Side-chain changes in a nanobody modeled against nucleoid-associated protein JO146_09160

The target was nucleoid-associated protein JO146_09160, or possibly one domain of it. Its site comprised a helical stretch near the N-terminus, a second helical stretch later in the chain and the C-terminal loop. All structures and effects on binding described here were computed, and none was tested by experiment.

Target sequence: MMNQAHLLAQFKKMQAEMQKAQEELANTVVSGTAAGGAVTVEVTCDQRVKRVHIGKDAVDPDDVETLEDLITVAVNDALGKANEASQKRMGSVTGGMKLPGLM

Starting nanobody: EVQLVESGGGLVQPGGSLRLSCAASGYTYSILNMGWYRQAPGKGREFVAAIFLNGIALYADSVKGRFTISRDNSKNTVYLQMNSLRAEDTAVYYCAAITMNIILRIYWGQGTQVTVSS

Predicted starting complex, target first:
């Protein structure tokens, strides 16, 4: 059983490392694409959309539905990559720590 | 995903008491622990207290014996009872929650000002 001083030290270390990792992820950008780059979406690894880029040739005023589909694909691709990066980075924070309520 | 709203700050004389509240909303099932941090002007943010789901509470040495953290799980609310307040306790107090959904995250409230002045 870990005493309170040891538990406090472990908690403060984990919280500090979580804060650092979360700030790093908020400033780390990944890209998702659709149709070979016709639509590109940049998101931060804390899942905030930073930029959507639509190539001129992807715009057809008479077919908005295709563009909407491409944006959806690109957004989901970007979010998947952001989630993967976040899981990897945050996994390194929790390694070896035994704190109450931590899975 | 999780929003935190602090209340209960204010102006109080040395030796006085205040009770801070922090209400959590959103996807609160993911909350593993909640706590309080504070930041005085010109200083970094420092840990004050935290409480885990199993009721274990941790305190910074500077507040031990004067501050008590408690949790009302039915309202997703955490409290910080601050007694025997000193001028050095003057700071913006921030509520924090550590959550686990897919990944670990920390969420912050906007802060509530506590001022202890004679």
């Amino acid at each position: 059983m870990m005493n309170q001083a040891h538990l406090l030290a472990q908690f403060k270390k984990m919280q500090a490392e979580m804060q650092k990792a979360q700030e790093e992820l908020a400033n780390t950008v990944v890209s998702g694409t659709a149709a070979g780059g016709a639509v590109t979406v940049e998101v931060t690894c804390d899942q905030r959309v930073k930029r959507v880029h639509i190539g001129k040739d992807a715009v057809d005023p008479d077919d908005v539905e295709t563009l909407e589909d491409l944006i959806t694909v690109a957004v989901n691709d970007a979010l998947g990559k952001a989630n993967e990066a976040s899981q990897k980075r945050m996994g390194s924070v929790t390694g070896g720590m035994k704190l109450p309520g931590l899975m | 995903e999780v929003q935190l709203v602090e209340s209960g700050g204010g102006l109080v004389q040395p030796g006085g008491s205040l009770r801070l509240s922090c209400a959590a909303s959103g996807y609160t099932y993911s909350i593993l622990n909640m706590g309080w941090y504070r930041q005085a002007p010109g200083k970094g943010r420092e840990f004050v207290a935290a409480i885990f789901l199993n009721g274990i509470a941790l305190y910074a040495d500077s507040v031990k014996g004067r501050f008590t953290i408690s949790r009302d799980n039915s309202k997703n609310t955490v409290y910080l009872q601050m007694n025997s307040l000193r001028a050095e306790d003057t700071a913006v107090y921030y509520c924090a929650a550590i959550t686990m959904n897919i990944i670990l995250r920390i969420y912050w409230g906007q802060g509530t000002q506590v001022t202890v002045s004679s």

Residues were numbered sequentially along each chain, without an antibody numbering scheme. Every change was made in the binder, and each candidate was built from and compared with the running best, initially the starting nanobody.

L58N + Y59A ranked far lower than the start. In CDR2, binder Leu58 had rested against target Leu7, Leu8 and Phe11, while binder Tyr59 only grazed Leu8. The candidate could not be placed reliably, so its contacts were unknown, but a polar asparagine probably suited this hydrophobic patch poorly.

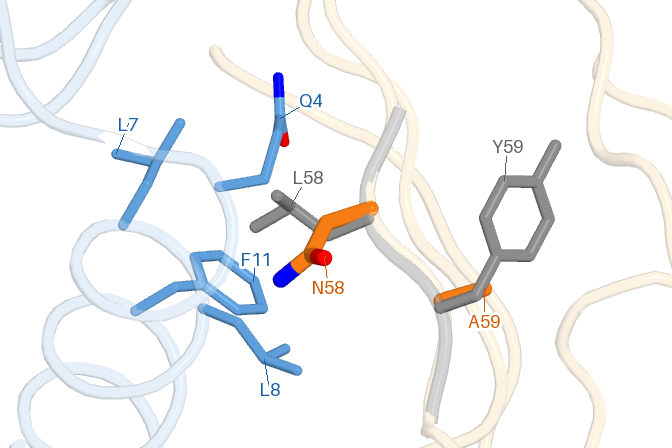
L58N + Y59A overlaid on the earlier pose near target Leu7, Leu8 and Phe11, with old side chains gray, new ones orange and target residues blue. Only one of the repeated predictions is pictured each time, with dashes for its possible hydrogen bonds; only those that persist from model to model count as bonds in the text.

L58A + I102V + I106Q came out behind in the prediction, also without a dependable binding mode. Besides shortening Leu58, it altered two CDR3 residues: Ile102, which had lain against target Gln87, and Ile106, which had covered target Gln15 and Met18. Each change reduced nonpolar surface, a plausible shared cost.

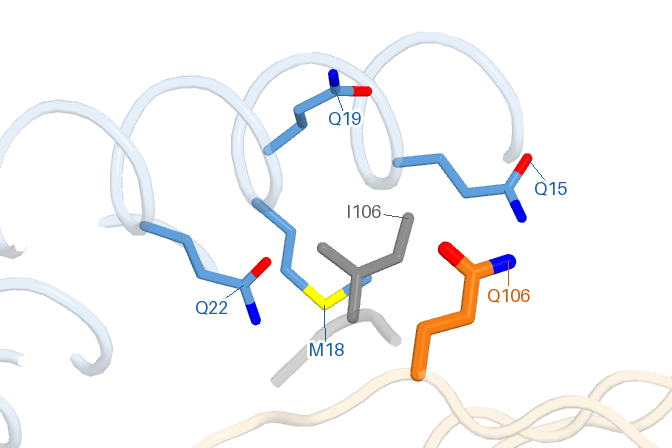
I106Q beside target Gln15, Met18, Gln19 and Gln22.

The candidate N33I + L58W + Y59I ranked lower. Binder Asn33, in CDR1, and Leu58 had both met target Phe11. Bulkier replacements may have crowded that ring, although the model was too uncertain to show this.

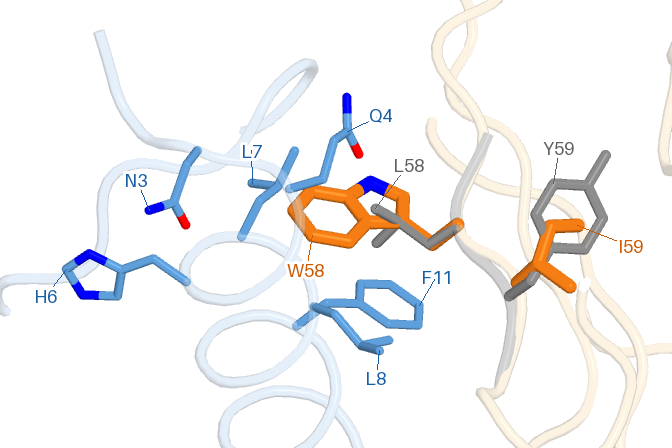
L58W + Y59I overlaid on the earlier pose near target Gln4, Leu7, Leu8 and Phe11.

N33S + N54S + I102Q ranked higher and became the running best. Binder Ser33 touched target Phe11 more lightly than asparagine had, and position 54 in CDR2 gave up a faint contact with target Pro100. Binder Gln102 brushed target Asn83 and Gln87, polar neighbors that might favor an amide over isoleucine. These light contacts did not clearly explain the gain.

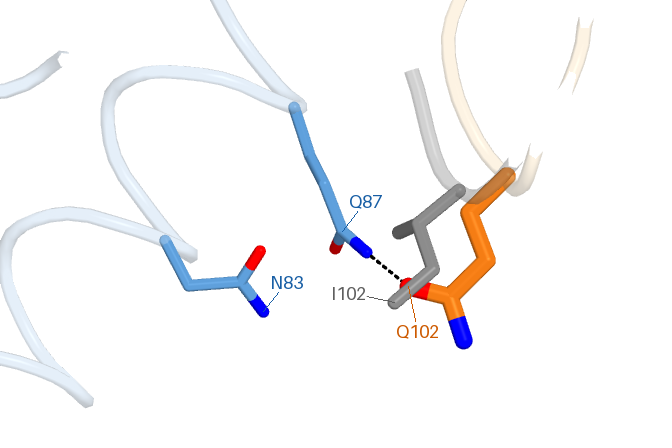
I102Q beside target Asn83 and Gln87.

With L32Y + I98V, the design came out behind in the prediction. Binder Tyr32 kept leucine's contact with target Leu102, extended to Pro100 and Gly101, and hydrogen-bonded to the Pro100 backbone. Binder Met100 also reached target Leu102. In CDR3, however, Val98 met target Met14 and Met18, whereas Ile98 had met Phe11 and Met18. Losing the aromatic contact may have outweighed the additions along the loop.

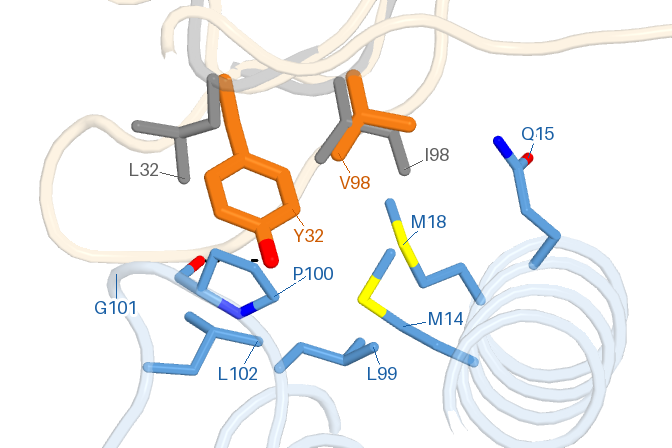
L32Y + I98V with target Met14, Met18, Pro100, Gly101 and Leu102.

A50L + S54E + I103M ranked lower and gave no trustworthy placement. Binder Ala50 had sat against target Phe11, possibly leaving little room for leucine, and binder Ile103 had lain on target Ser86, Gln87 and Met90. Binder Ser54, which acquired a charge, had had no consistent partner. The effects could not be separated.

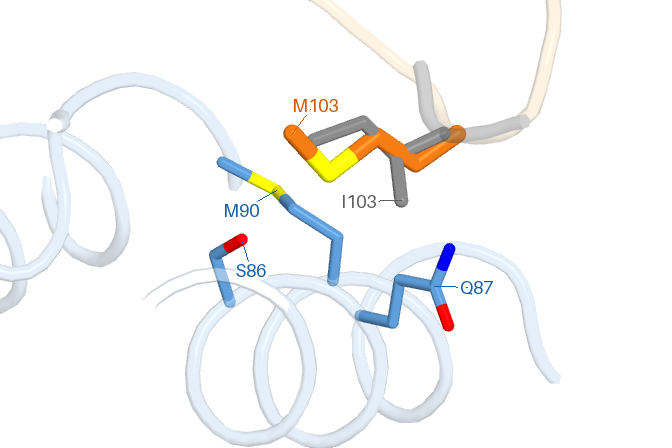
I103M beside target Ser86, Gln87 and Met90.

S33T + L58G fell far behind in the prediction, and its position on the target was unresolved. Threonine added a methyl group near target Phe11, while glycine removed the entire side chain that had covered target Leu7, Leu8 and Phe11. The latter seemed the likelier cause, given the earlier candidates altered at position 58.

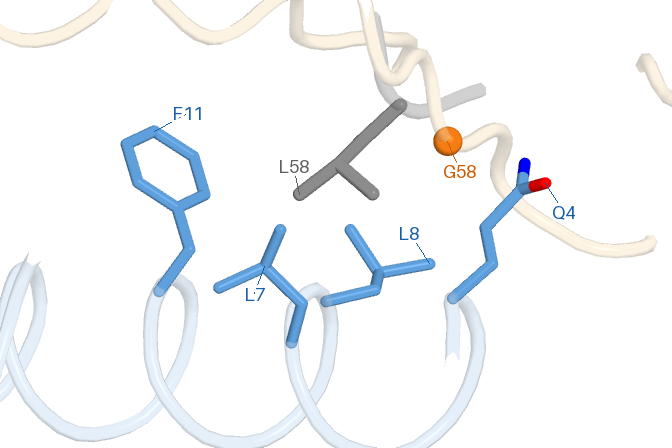
L58G beside target Gln4, Leu7, Leu8 and Phe11.

L58V + Y59I + L104Y ranked about level with the running best, which was retained. Binder Val58 preserved leucine's contacts with target Leu7, Leu8 and Phe11, suggesting that a modest branched hydrophobe sufficed. Binder Ile59 grazed target Leu8 as tyrosine had, and Tyr104 in CDR3 kept the contacts with target Met18 and Thr94. Binder Phe52 additionally reached target Leu99.

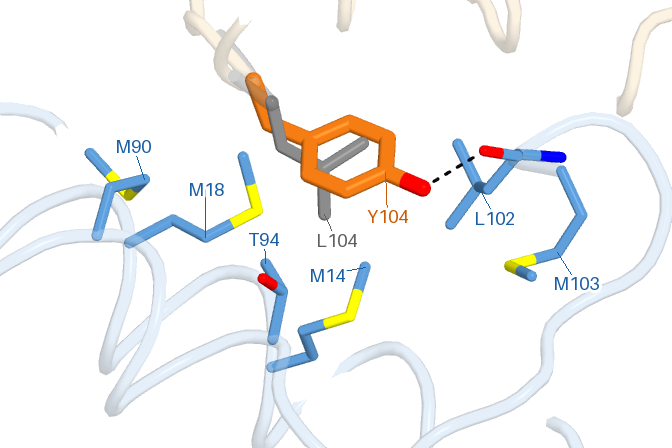
L104Y among target Met14, Met18, Met90 and Thr94.

I103F + I106L came out ahead in the prediction, and both changes were carried forward. Binder Phe103 lay on target Ser86, Gln87 and Met90, as isoleucine had, perhaps covering them more fully with its ring. Binder Leu106 still met target Gln15 and Met18, but its side chain now leaned toward Gln19 instead of Gln22. Its backbone hydrogen bond to Gln22 persisted. A better nonpolar fit at either position could have accounted for the gain.

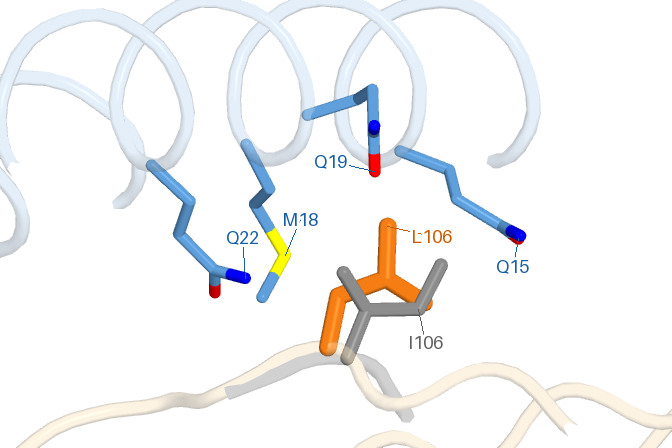
I106L beside target Gln15, Met18, Gln19 and Gln22.

L32I + I56V + R105S ranked lower. Binder Ile32 only skimmed target Leu102, which leucine had engaged properly, and Val56 in CDR2 lost a faint contact with target Pro100. Position 105 in CDR3 stayed marginal, while binder Phe52 slipped away from target Leu7. Looser packing on the loop and first helix was a plausible explanation.

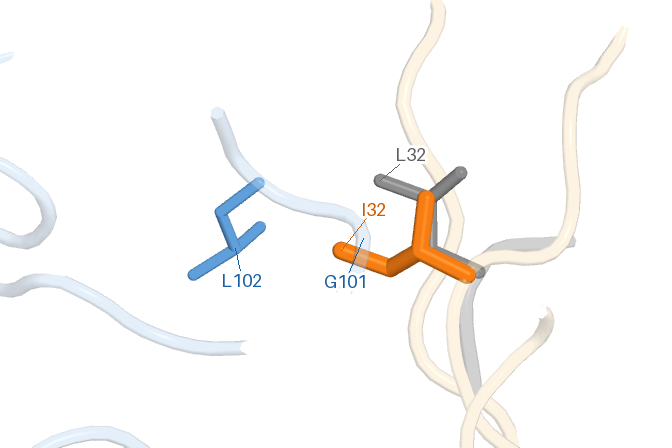
L32I beside target Gly101 and Leu102.

F52L + R105K + L106V ranked far lower. In CDR2, Phe52 had bridged target Leu7, Phe11 and Gly101; leucine kept Phe11 and met Leu102 but lost the others, although binder Ile56 picked up Leu7. Binder Val106 retained target Met18 and the backbone bond to Gln22 but no longer reached Gln15 or Gln19. Binder Lys105 remained peripheral, and Gln102 lost a hydrogen bond to target Gln87. The two smaller hydrophobes probably left the site less well filled.

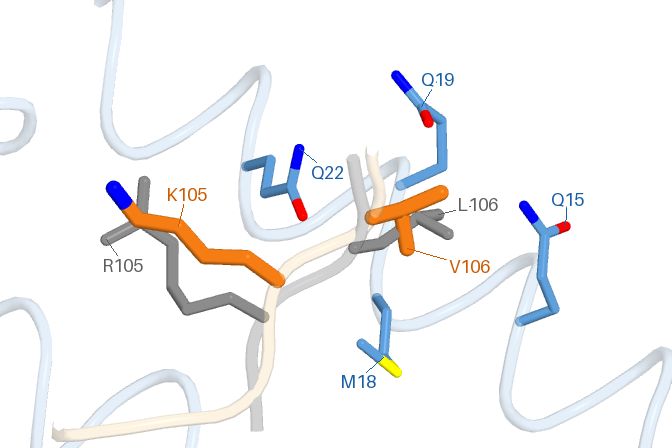
L106V + R105K beside target Gln15, Met18, Gln19 and Gln22.

The combination S33F + I56M + L104N came out far behind in the prediction and yielded no credible complex. Binder Ser33 now sat against target Phe11, where a second ring might not fit, and Ile56 had only light contacts. Binder Leu104 had touched target Thr94 and Met103, in methionine-rich surroundings that were likely unfavorable for asparagine.

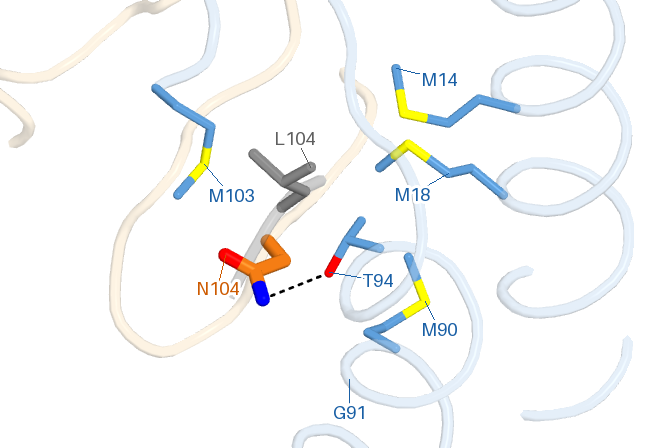
L104N among target Met14, Met18, Thr94 and Met103.

S33N + I56S + R105I ranked lower. The restored binder Asn33 contacted target Phe11 just as serine had, and Ile105 stayed at the edge of the interface. Binder Ser56 lost isoleucine's light contacts with target Leu7 and Pro100, and Phe52 again parted from Leu7. Both candidates that shortened Ile56 showed this last loss, hinting that it supported its aromatic neighbor.

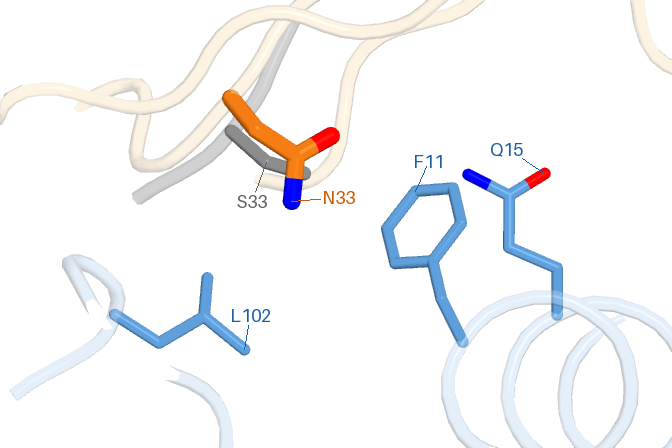
S33N beside target Phe11, Gln15 and Leu102.

For F52W + L58W + R105F, the ranking was far lower and the binding mode uncertain. Binder Phe52 and Leu58 had shared target Leu7 and Phe11, and two tryptophans probably overfilled that space. Binder Arg105 had only brushed target Met18 and Gln22.

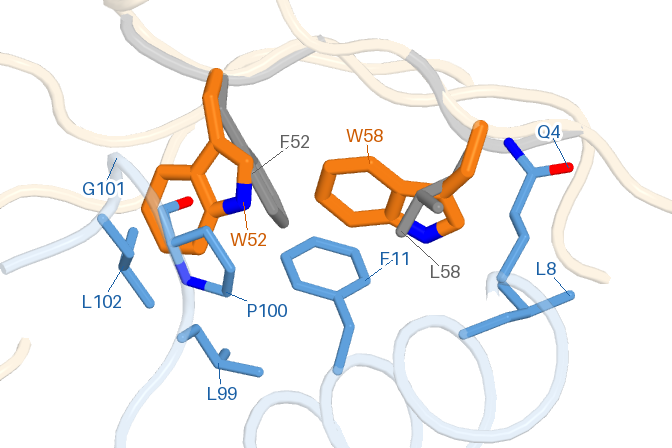
F52W + L58W overlaid on the earlier pose near target Leu8, Phe11, Pro100 and Gly101.

L53S + M100V left the ranking essentially unchanged and was not adopted. Binder Leu53 in CDR2 and Met100 in CDR3 had grazed target Gly101 and Met103, respectively, and their replacements made no lasting contact. Elsewhere, binder Phe52 traded target Leu7 for Pro100, while binder Gln102 and Leu104 settled against target Gln87 and Met14. The two substituted side chains apparently contributed little.

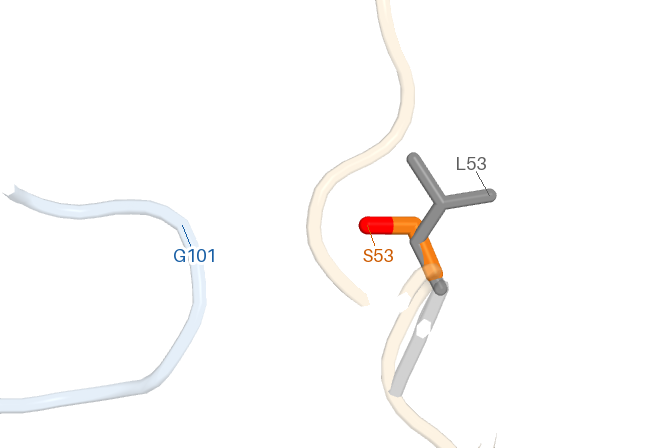
L53S beside target Gly101.

Q102P + L104M came out roughly even in the prediction, so the running best stood. Proline abolished the hydrogen bonds from binder Gln102 to target Asn83 and Gln87. Binder Met104 met target Met14, Met18 and Thr94, where leucine had met Thr94 and Met103. A loss and a gain may have canceled, or both may have been small.

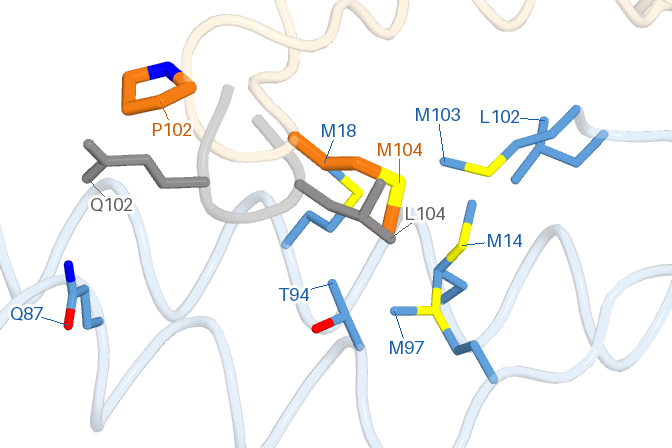
L104M + Q102P with target Met14, Met18, Gln87 and Thr94.

S33Y + L104W ranked far lower, with no reliable placement. Large rings replaced binder Ser33, next to target Phe11, and binder Leu104, next to target Thr94 and Met103. Tyrosine had been tolerated at position 104, so crowding at position 33 seemed likely, though tryptophan might also have been too large.

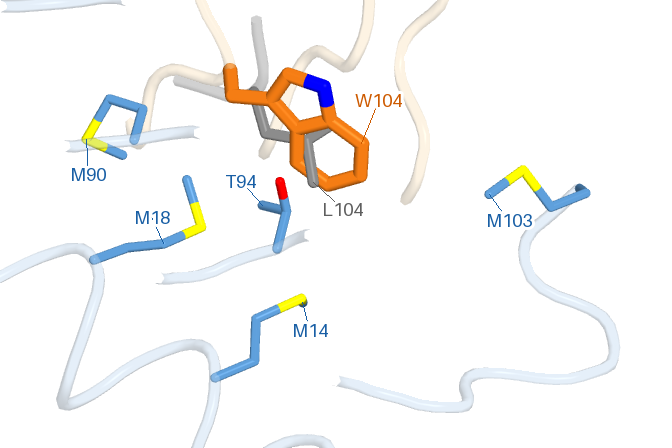
L104W among target Met14, Met18, Thr94 and Met103.

L53R + A96N + L104M came out far ahead in the prediction and became the running best. At the base of CDR3, Ala96 had scarcely reached target Gln15; asparagine formed a hydrogen bond with it, and binder Ile98 now contacted it too. Binder Met104 added target Met14 to the existing Thr94 and Met103 contacts, while Arg53 only brushed target Gly101 and Met103. The amide pairing and the flexible methionine were both plausible contributors, but neither was tested alone.

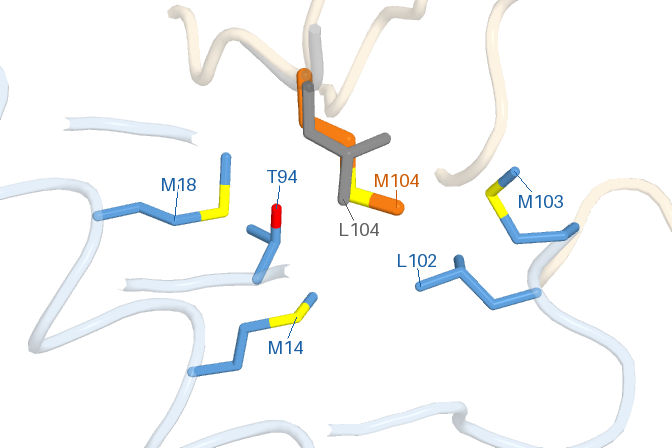
L104M among target Met14, Met18, Thr94 and Met103.

A50K + F103S ranked far lower. Binder Lys50 still touched target Phe11 but brought a long, charged side chain to a hydrophobic surface. Binder Ser103 kept only target Met90, losing Ser86 and Gln87. Although binder Met104 gained target Met18, binder Leu32, Ser33 and Phe52 lost target Leu102, Phe11 and Leu7, respectively, suggesting a wider disturbance.

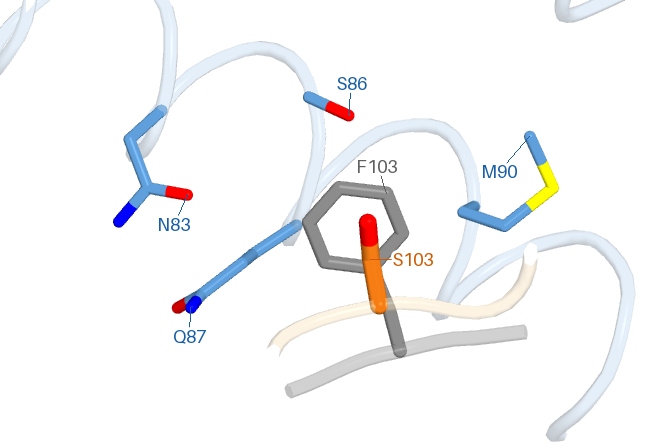
F103S beside target Asn83, Ser86, Gln87 and Met90.

The best design overall carried N33S + L53R + N54S + A96N + I102Q + F at position 103 (I103F), together with L104M + I106L. It ranked far higher than the start, and its interface was predicted with confidence.

Final nanobody: EVQLVESGGGLVQPGGSLRLSCAASGYTYSILSMGWYRQAPGKGREFVAAIFRSGIALYADSVKGRFTISRDNSKNTVYLQMNSLRAEDTAVYYCNAITMNQFMRLYWGQGTQVTVSS

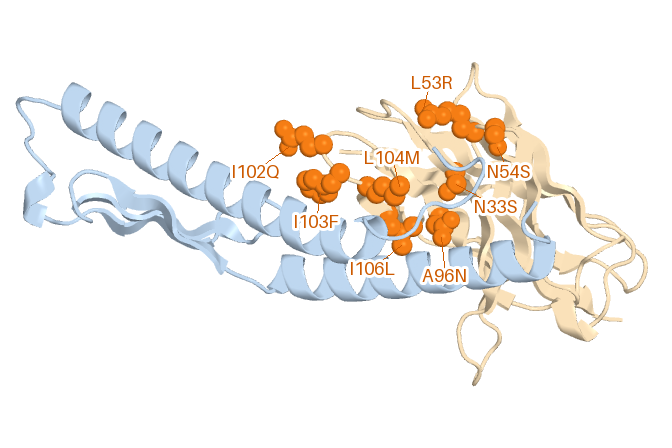
The final complex, with the target pale blue, the binder pale orange and side chains that differ from the start as orange spheres.

Taken together, the predictions favored close, uncrowded packing around target Leu7, Leu8 and Phe11. The binder supplied this through framework Phe47, aromatic Phe52, Ile98 and a medium aliphatic residue at position 58, either leucine or valine, with small residues at positions 33 and 50. Along the target's C-terminal loop, the final model placed binder Leu32 against Leu102 and hydrogen-bonded binder Ser54 to the Gly101 backbone.

In CDR3, the predictions favored substantial hydrophobes: phenylalanine at 103 over target Ser86, Gln87 and Met90, methionine at 104 among target Met14, Thr94 and Met103, and leucine at 106 over target Gln15, Met18 and Gln19. Hydrogen bonds served the target's amides. Binder Tyr37 and Asn96 paired with Gln15, Trp108 with Gln19, the Leu106 backbone with Gln22, and the apparently more dispensable Gln102 with Asn83 and Gln87.

The predictions disfavored candidates with bulky residues at binder positions 33 or 50, with tiny, polar or very large ones at 58, or with shortened side chains at 52, 56, 98, 103 or 106. Because the changes were always tested in groups, these preferences remained inferences from the overall pattern.